Q: The target is a Streptomyces SUKH-4 immunity protein from a toxin-antitoxin system, with this sequence: MIATLTKPEQLARHGRLISTFTLVAGPEPDRREAGGLAVSVPPRLLTEEFGRGRVVRFEDVDFPSALTHTPTRRFLSETGLPEEHALFHLHMDEVLPTLTEAHSAEPSYALPPDADRLIILGHLEDANTLLLNGETGTLLTWTPTDPTPHPLPADVSTLAFTLWLLHRDTLCA

The starting binder is a 113-residue nanobody: DVQLQASGGGSVQAGGSLRLSCVASQNISRFSFMGWYRQVPGSQRERVALIASRYTFYAGSVEGRFTISRDNAKNSIYLQMNNLKPEDSAVYYCRAFSGGSYWGQGTQVTVSS

Here is the predicted structure of the unmutated complex.
């Protein structure tokens, strides 16, 4: 007799980061209070939690021409993102490539619409890719087997704060 | 603390070649990537070539003419620049990236027509 393993935790773990975004951002964030983004994240919040060498900040030279969203550019340069977390790791093999640029290097999948404006930000445990819309600053999930990226109610500030929150929960357990 | 020393710049005629070198003060395997960037006065610094553990990247304007390489034993990266054009004239900077940036001083490349 083969015992059946419990499936709900395996399925739920792939969505914990994304499911938390709504709780962090709320339904209607006041972007004026957060510099054009959903959440105000002081830079020290991340460096104190993750360590100074584990928070990645980008420079103007790193931004593709497709990244025109000024609040996102400012956040990535001044605040940054954690390089590594249990649920997310930053894409570091290329610096902020568009899907079109990344596809040229490994053309094993069909490109979604607007691939020239969608920037690879990082990767989730379940092979989902976290994309950034360079014009609007919104995040999306995508896989090569799904022709349409799925928008999230999140931007880079939402991501950073959620990673901080979930990291603290792990340490306090 | 990481220090990067770029060298190998100089003046050449169009169609010529140069090889840039960048020596790091630490083991370069610790960096997520290293690369070469260039800047013409009055313009923004632009990415020329990157090298990481599994990938290389080249700007479209230099692909096929420039080759980036790495020598872990010498803590160095190199940029072999062939078939140089006047528009390649710039100050070339090497960069190492690991959670943040370390920049070299730069080395001047001048290509005359």
């Amino acid at each position: 007799m083969i015992a059946t393993l419990t499936k709900p935790e395996q399925l739920a773990r792939h969505g914990r980061l994304i499911s938390t975004f709504t709780l962090v951002a709320g339904p209607e964030p006041d972007r004026r209070e957060a510099g054009g983004l959903a959440v105000s994240v002081p830079p020290r919040l991340l460096t104190e939690e993750f360590g100074r060498g584990r928070v990645v900040r980008f420079e103007d030279v790193d931004f593709p021409s497709a990244l025109t969203h000024t609040p996102t550019r400012r956040f990535l340069s001044e605040t940054g993102l954690p390089e590594e977390h249990a649920l997310f790791h930053l894409h570091m093999d290329e610096v902020l490539p568009t899907l079109t640029e990344a596809h040229s290097a490994e053309p094993s999948y069909a490109l979604p619409p607007d691939a020239d404006r969608l920037i690879i930000l990082g990767h989730l445990e379940d092979a989902n890719t976290l994309l950034l819309n360079g014009e609007t600053g919104t995040l999306l999930t995508w896989t090569p087997t799904d022709p349409t990226p799925h928008p999230l109610p999140a931007d880079v500030s939402t991501l950073a704060f959620t990673l901080w929150l979930l990291h603290r929960d792990t340490l306090c357990a | 603390d990481v220090q990067l020393q770029a060298s190998g710049g100089g003046s050449v005629q169009a169609g010529g070649s140069l090889r840039l070198s960048c020596v790091a003060s630490q083991n370069i395997s610790r960096f997520s990537f290293m690369g070469w960037y260039r800047q013409v006065p009055g313009s923004q610094r632009e990415r020329v070539a990157l090298i990481a553990s599994r990938y290389t990247f080249y700007a479209g304007s230099v692909e096929g003419r420039f080759t980036i390489s790495r020598d872990n034993a010498k803590n160095s990266i190199y940029l072999q620049m062939n078939n140089l054009k006047p528009e390649d004239s710039a100050v070339y900077y090497c960069r190492a990236f690991s959670g943040g940036s370390y920049w070299g001083q730069g080395t001047q490349v001048t290509v005359s027509s």

Which part of the target are we looking at?

A: The site takes in the target's helix and loop residues from Arg52 to Glu59, along with helical Val61 and Asp62, and loop residues Glu83 and Met92 to Val95. All structures and binding changes here come from computed predictions, with nothing measured. Numbering runs sequentially along each chain, without an antibody scheme. Each candidate is compared with the working design, the best so far. Initially that is the starting nanobody, which has no reliable placement on the target.

Q: Is the candidate with F33M in CDR1 and G99M in CDR3 predicted to be a stronger binder?

A: No, it is predicted to be weaker. Neither it nor the start docks convincingly, so contacts cannot explain the drop, and the two mutations cannot be judged separately. Neither is kept.

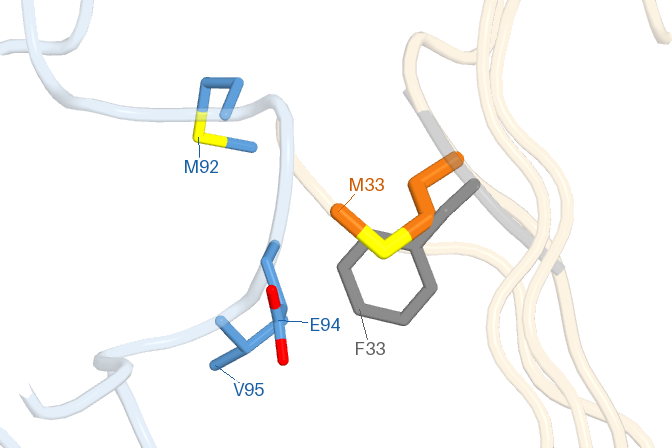
F33M is shown near target Met92, Glu94 and Val95, with the old side chain gray, the new one orange and target residues blue. Dashes in these pictures mark polar contacts in a single prediction; the description keeps to bonds found in a majority of the models.

Q: Would F57H, in CDR2, be a gain or a loss for binding?

A: Neither one, by the prediction. Histidine offers a smaller, more polar ring, but the binder's position is uncertain with either residue. Phe57 stays.

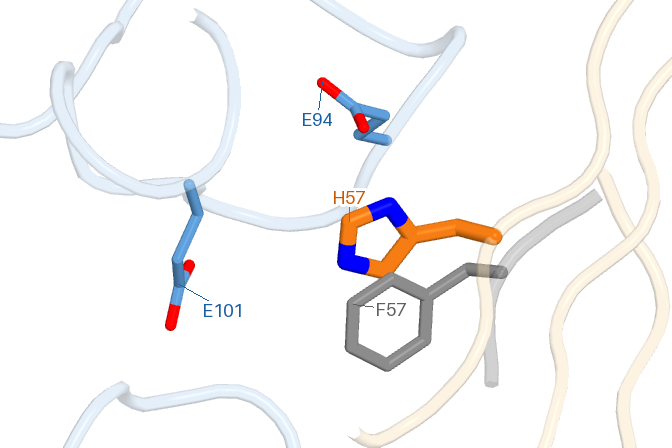
F57H is shown with target Glu94 and Glu101.

Q: Is S101N, in CDR3, expected to increase affinity?

A: No, a decrease is expected. A small hydroxyl side chain becomes a larger amide, but there is no dependable complex to show why that hurts. The start remains the working design.

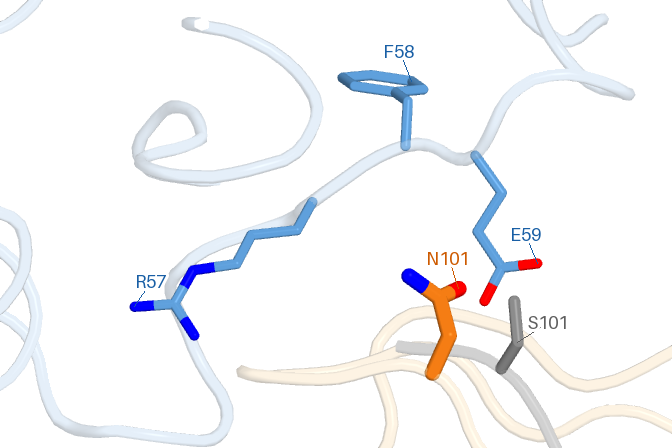
S101N appears beside target Arg57, Phe58 and Glu59.

Q: Is F33R favourable or unfavourable for binding?

A: Favourable, and by a large predicted margin. The nanobody now takes up a definite position, with its Arg33 resting against target Met92. Arginine has a flexible hydrocarbon stem beneath its charged tip, which may fit against methionine more easily than a rigid phenyl ring does, though that contact alone hardly explains so large a change. F33R enters the working design.

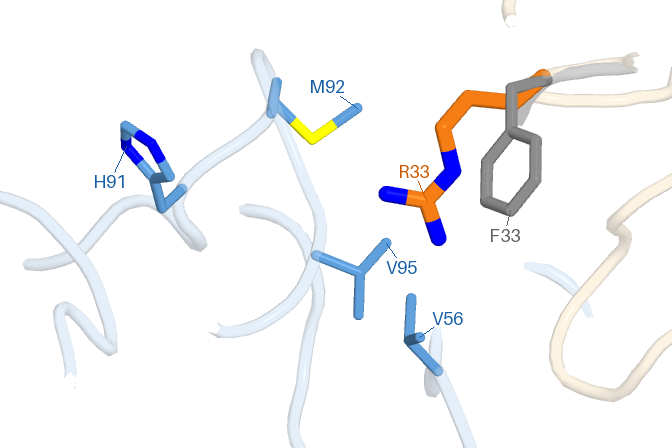
F33R is shown with target Val56, His91, Met92 and Val95, the old binder laid onto the new pose.

Q: How does S101Q affect the thermodynamic favourability of binding?

A: It goes down sharply in the prediction. In the working design, Ser101 hydrogen-bonds to target Glu59. Glutamine can donate a hydrogen bond too, but its amide sits farther from the backbone, perhaps too far for this spacing. The candidate has no settled placement, and Ser101 stays.

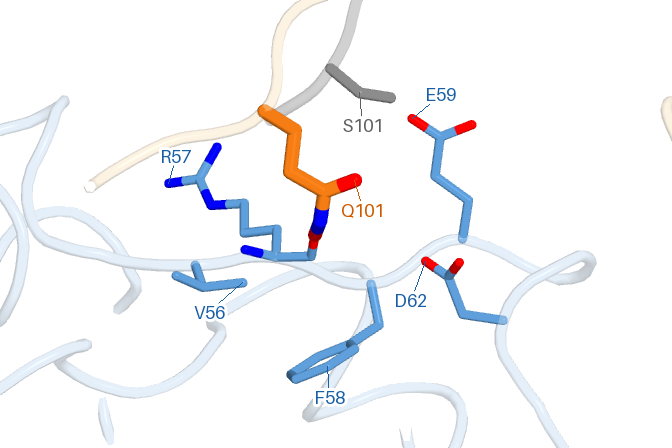
S101Q is shown among target Val56, Arg57, Phe58, Glu59 and Asp62.

Q: Do R95H and G99I together, both in CDR3, make a stronger binder?

A: No, a far weaker one is predicted. The binder's Arg95 forms salt bridges with target Glu59 and Asp62, while the backbone of its Gly99 hydrogen-bonds to the backbones of target Gly53 and Arg57. Histidine is shorter than arginine and mostly neutral, and isoleucine adds bulk where the main chains meet. Either could explain why the candidate no longer docks reliably, and both are dropped.

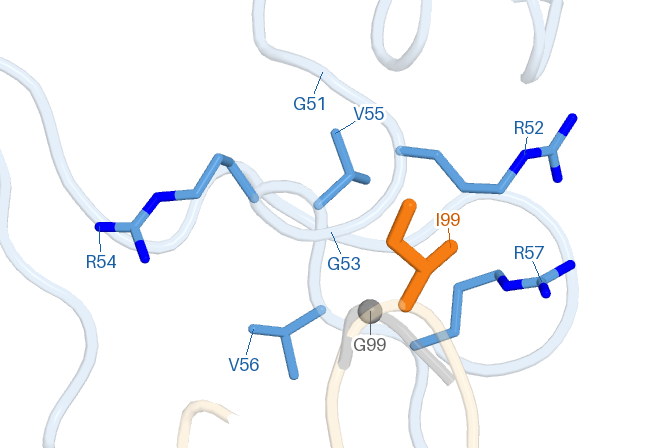
G99I is shown along target Gly51 to Arg57, with the variant laid onto the earlier design's pose.

Q: Would Y55F in CDR2, combined with S98G in CDR3, be a gain or a loss?

A: A large predicted loss. The binder's Tyr55 lies against target Met92 and Asp93 and hydrogen-bonds to the Met92 backbone, whereas its Ser98 only grazes target Arg52 and Gly53. With both mutated, no clear binding position remains. Losing the tyrosine hydroxyl is a plausible cause, but glycine might also loosen CDR3. Neither mutation carries forward.

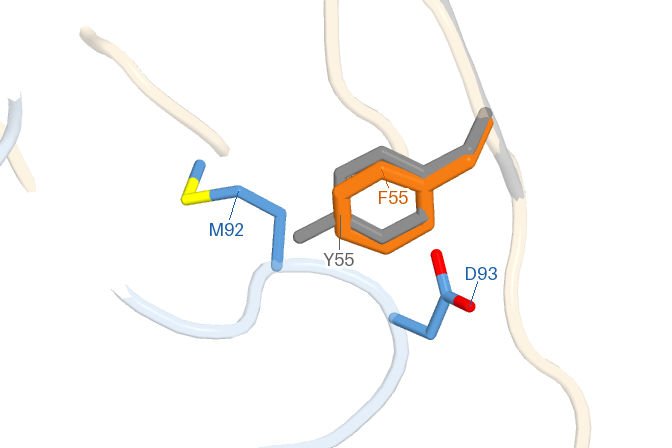
Y55F is shown by target Met92 and Asp93, with the variant overlaid on the earlier design's pose.

Q: Is G99Q alone expected to increase affinity?

A: No, a steep decrease is expected. Here the glycine is the only residue changed, and its backbone pairing with target Gly53 and Arg57 gives way to an uncertain complex. That pairing probably needs the close approach or unusual backbone angles that glycine allows. This also fits the losses in the candidates carrying methionine or isoleucine there. Gly99 stays.

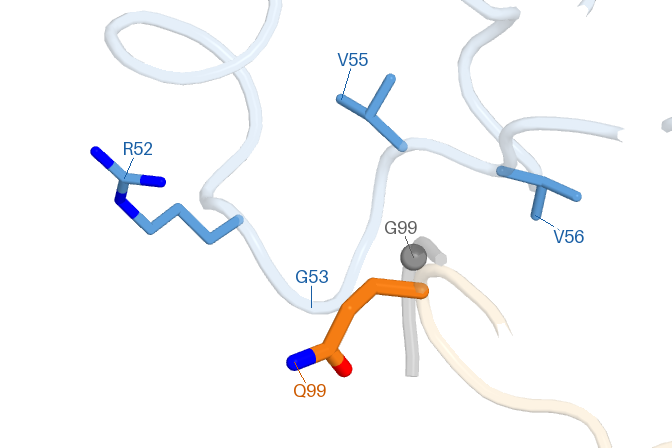
G99Q appears with target Arg52, Gly53, Val55 and Val56.

Q: Is R54K in CDR2, together with S98D, favourable or unfavourable?

A: Neither; it looks neutral in the prediction. Binder position 54 makes no lasting contact with the target as arginine or lysine. Asp98 just brushes target Gly53, much as serine brushes Arg52 and Gly53. Both mutations seem too peripheral to matter, and the working design is unchanged.

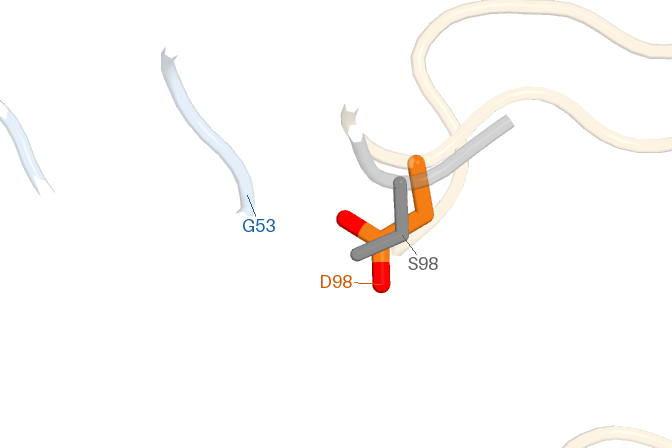
S98D is shown next to target Gly53.

Q: What do R33I and S98M do to the favourability of binding?

A: It is predicted to fall a long way. The binder's Arg33 contact with target Met92 and the light touch of its Ser98 are replaced by no trustworthy arrangement. Isoleucine branches right beside the backbone and may fit position 33 poorly, but the methionine at 98 could be responsible instead. Both are set aside.

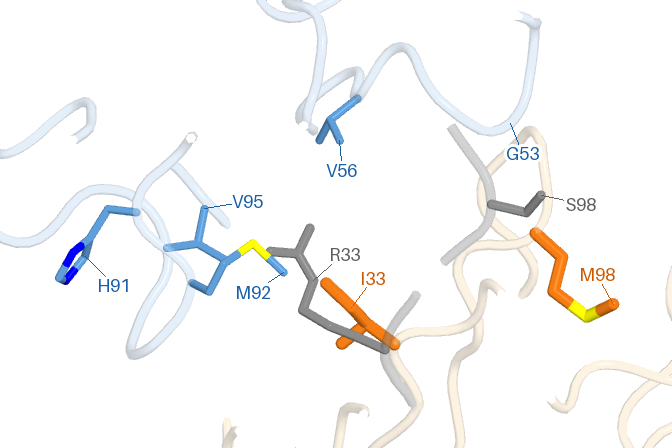
R33I and S98M are shown with target Gly53, Val56, His91, Met92 and Val95, the variant laid onto the earlier design's pose.

Q: Is the S101Y candidate a stronger binder?

A: No, it is modelled as much weaker. Tyrosine keeps a hydroxyl but carries it at the end of a large ring, so it probably cannot reproduce serine's hydrogen bond to target Glu59. The docking becomes uncertain, and the mutation is not kept.

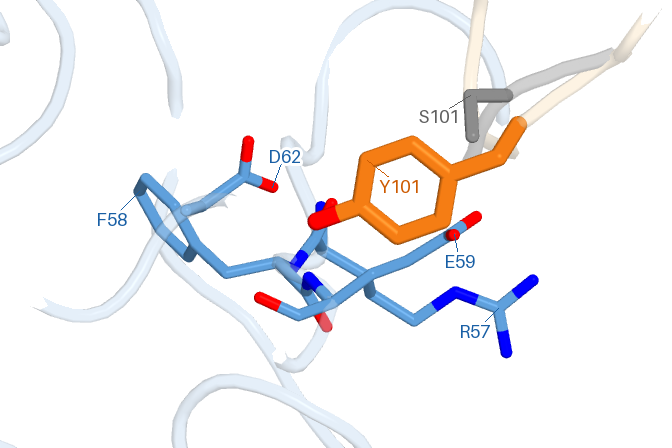
S101Y is shown with target Arg57, Phe58, Glu59 and Asp62, the variant placed on the earlier design's pose.

Q: Would S101K be a gain or a loss?

A: A loss, and a large one as computed. Lysine might seem a natural partner for target Glu59, yet trading the serine hydrogen bond for a positive charge leaves the binder without a defined position. Complementary charge apparently cannot make up for unsuitable length. Ser101 is retained.

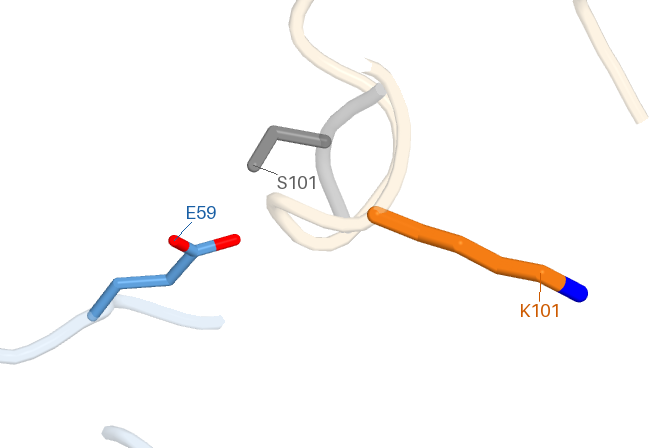
S101K is shown near target Glu59, with the variant laid onto the earlier design's pose.

Q: Is S101A expected to raise affinity?

A: No, a large decrease is expected. Alanine simply removes the hydroxyl that bonds to target Glu59, so crowding is an unlikely reason for the loss of a reliable placement. Taken with asparagine, glutamine, tyrosine and lysine, this suggests that the position needs a hydroxyl held close to the backbone. The working design keeps its serine.

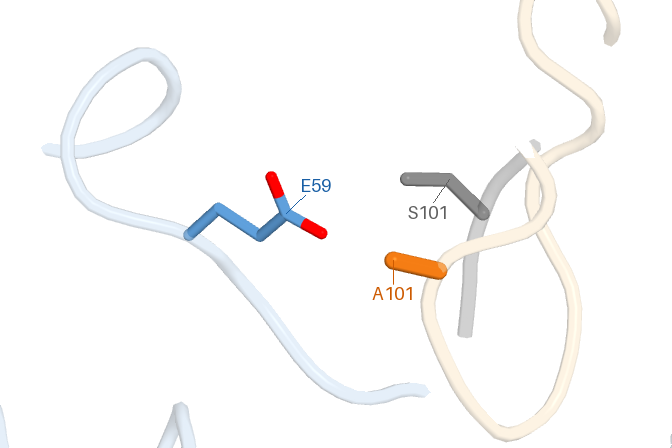
S101A appears beside target Glu59.

Q: Is S98Y favourable or unfavourable?

A: Favourable, according to the prediction. Where the binder's Ser98 only skims target Arg52 and Gly53, Tyr98 settles against Gly53. Glycine leaves its backbone exposed, which may give a flat ring a good surface to cover. The binder's Arg95 loses its salt bridge to target Glu59, but the candidate still comes out ahead, so S98Y joins F33R in the working design.

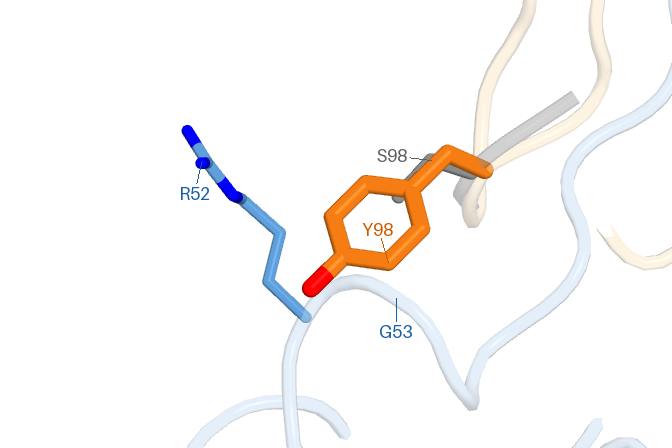
S98Y is shown with target Arg52 and Gly53.

Q: How is the thermodynamic favourability of binding affected by R33L with F57H?

A: It is predicted to go up. Leu33 keeps arginine's contact with target Met92, so that contact does not require a charge. His57 lies against target Glu94, as phenylalanine does, and adds a hydrogen bond to it. Elsewhere, the binder's Arg30 gains a backbone hydrogen bond to target Arg54, and its Phe97 gains contact with target Val56 and Met92.

Leucine may let the hydrophobic surfaces close together while histidine suits its acidic neighbour, but neither can take the credit alone. The earlier neutral result for F57H comes from a binder with no settled placement, so it does not separate them. Both mutations are kept.

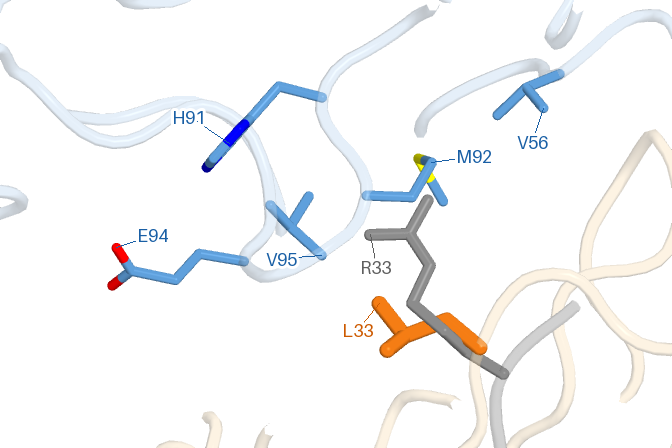
R33L is shown among target Val56, His91, Met92, Glu94 and Val95.

Q: Which design is best overall?

A: The one carrying F33L, F57H and S98Y relative to the start. It has a confidently modelled interface and is predicted to bind far better than the starting nanobody. Its sequence is: DVQLQASGGGSVQAGGSLRLSCVASQNISRFSLMGWYRQVPGSQRERVALIASRYTHYAGSVEGRFTISRDNAKNSIYLQMNNLKPEDSAVYYCRAFYGGSYWGQGTQVTVSS

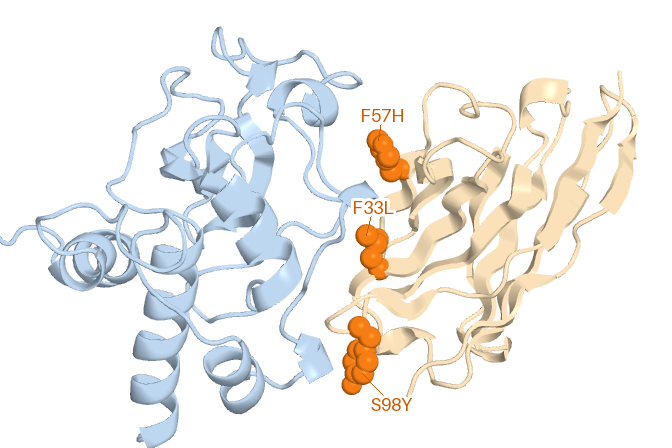
The whole final complex is shown with the target pale blue, the binder pale orange and the side chains that differ from the start as orange spheres.

Q: What does this target want from a binder?

A: The predictions favour hydrophobic contact at binder positions 33 and 97, with Leu33 against target Met92 and Phe97 against target Val56, Phe58, Met92 and Val95. Next along CDR3, they favour an aromatic Tyr98 covering target Gly53 and Arg54, and Gly99 pairing its backbone with target Gly53 and Arg57.

The target's acidic residues are best met by hydrogen-bond donors or a well-placed positive charge: binder Arg95 for Asp62, His57 for Glu94, Ser32 for Glu83 and framework Trp103 for Glu59. The binder's Tyr37 and Trp103 also cover target Val61, while its Leu50 and Tyr55 rest against target Glu94 and Asp93 respectively. Several of these roles rest on the modelled structure alone. Serine is favoured at binder position 101, where every replacement tried does worse, although its bond to target Glu59 is not among the final design's contacts.

The predictions argue against adding a side chain at 99, replacing Ser101, or keeping the original phenylalanine at 33. Isoleucine or methionine at 33, histidine at 95, phenylalanine at 55, and glycine or methionine at 98 also deserve caution, though each appears only alongside another mutation.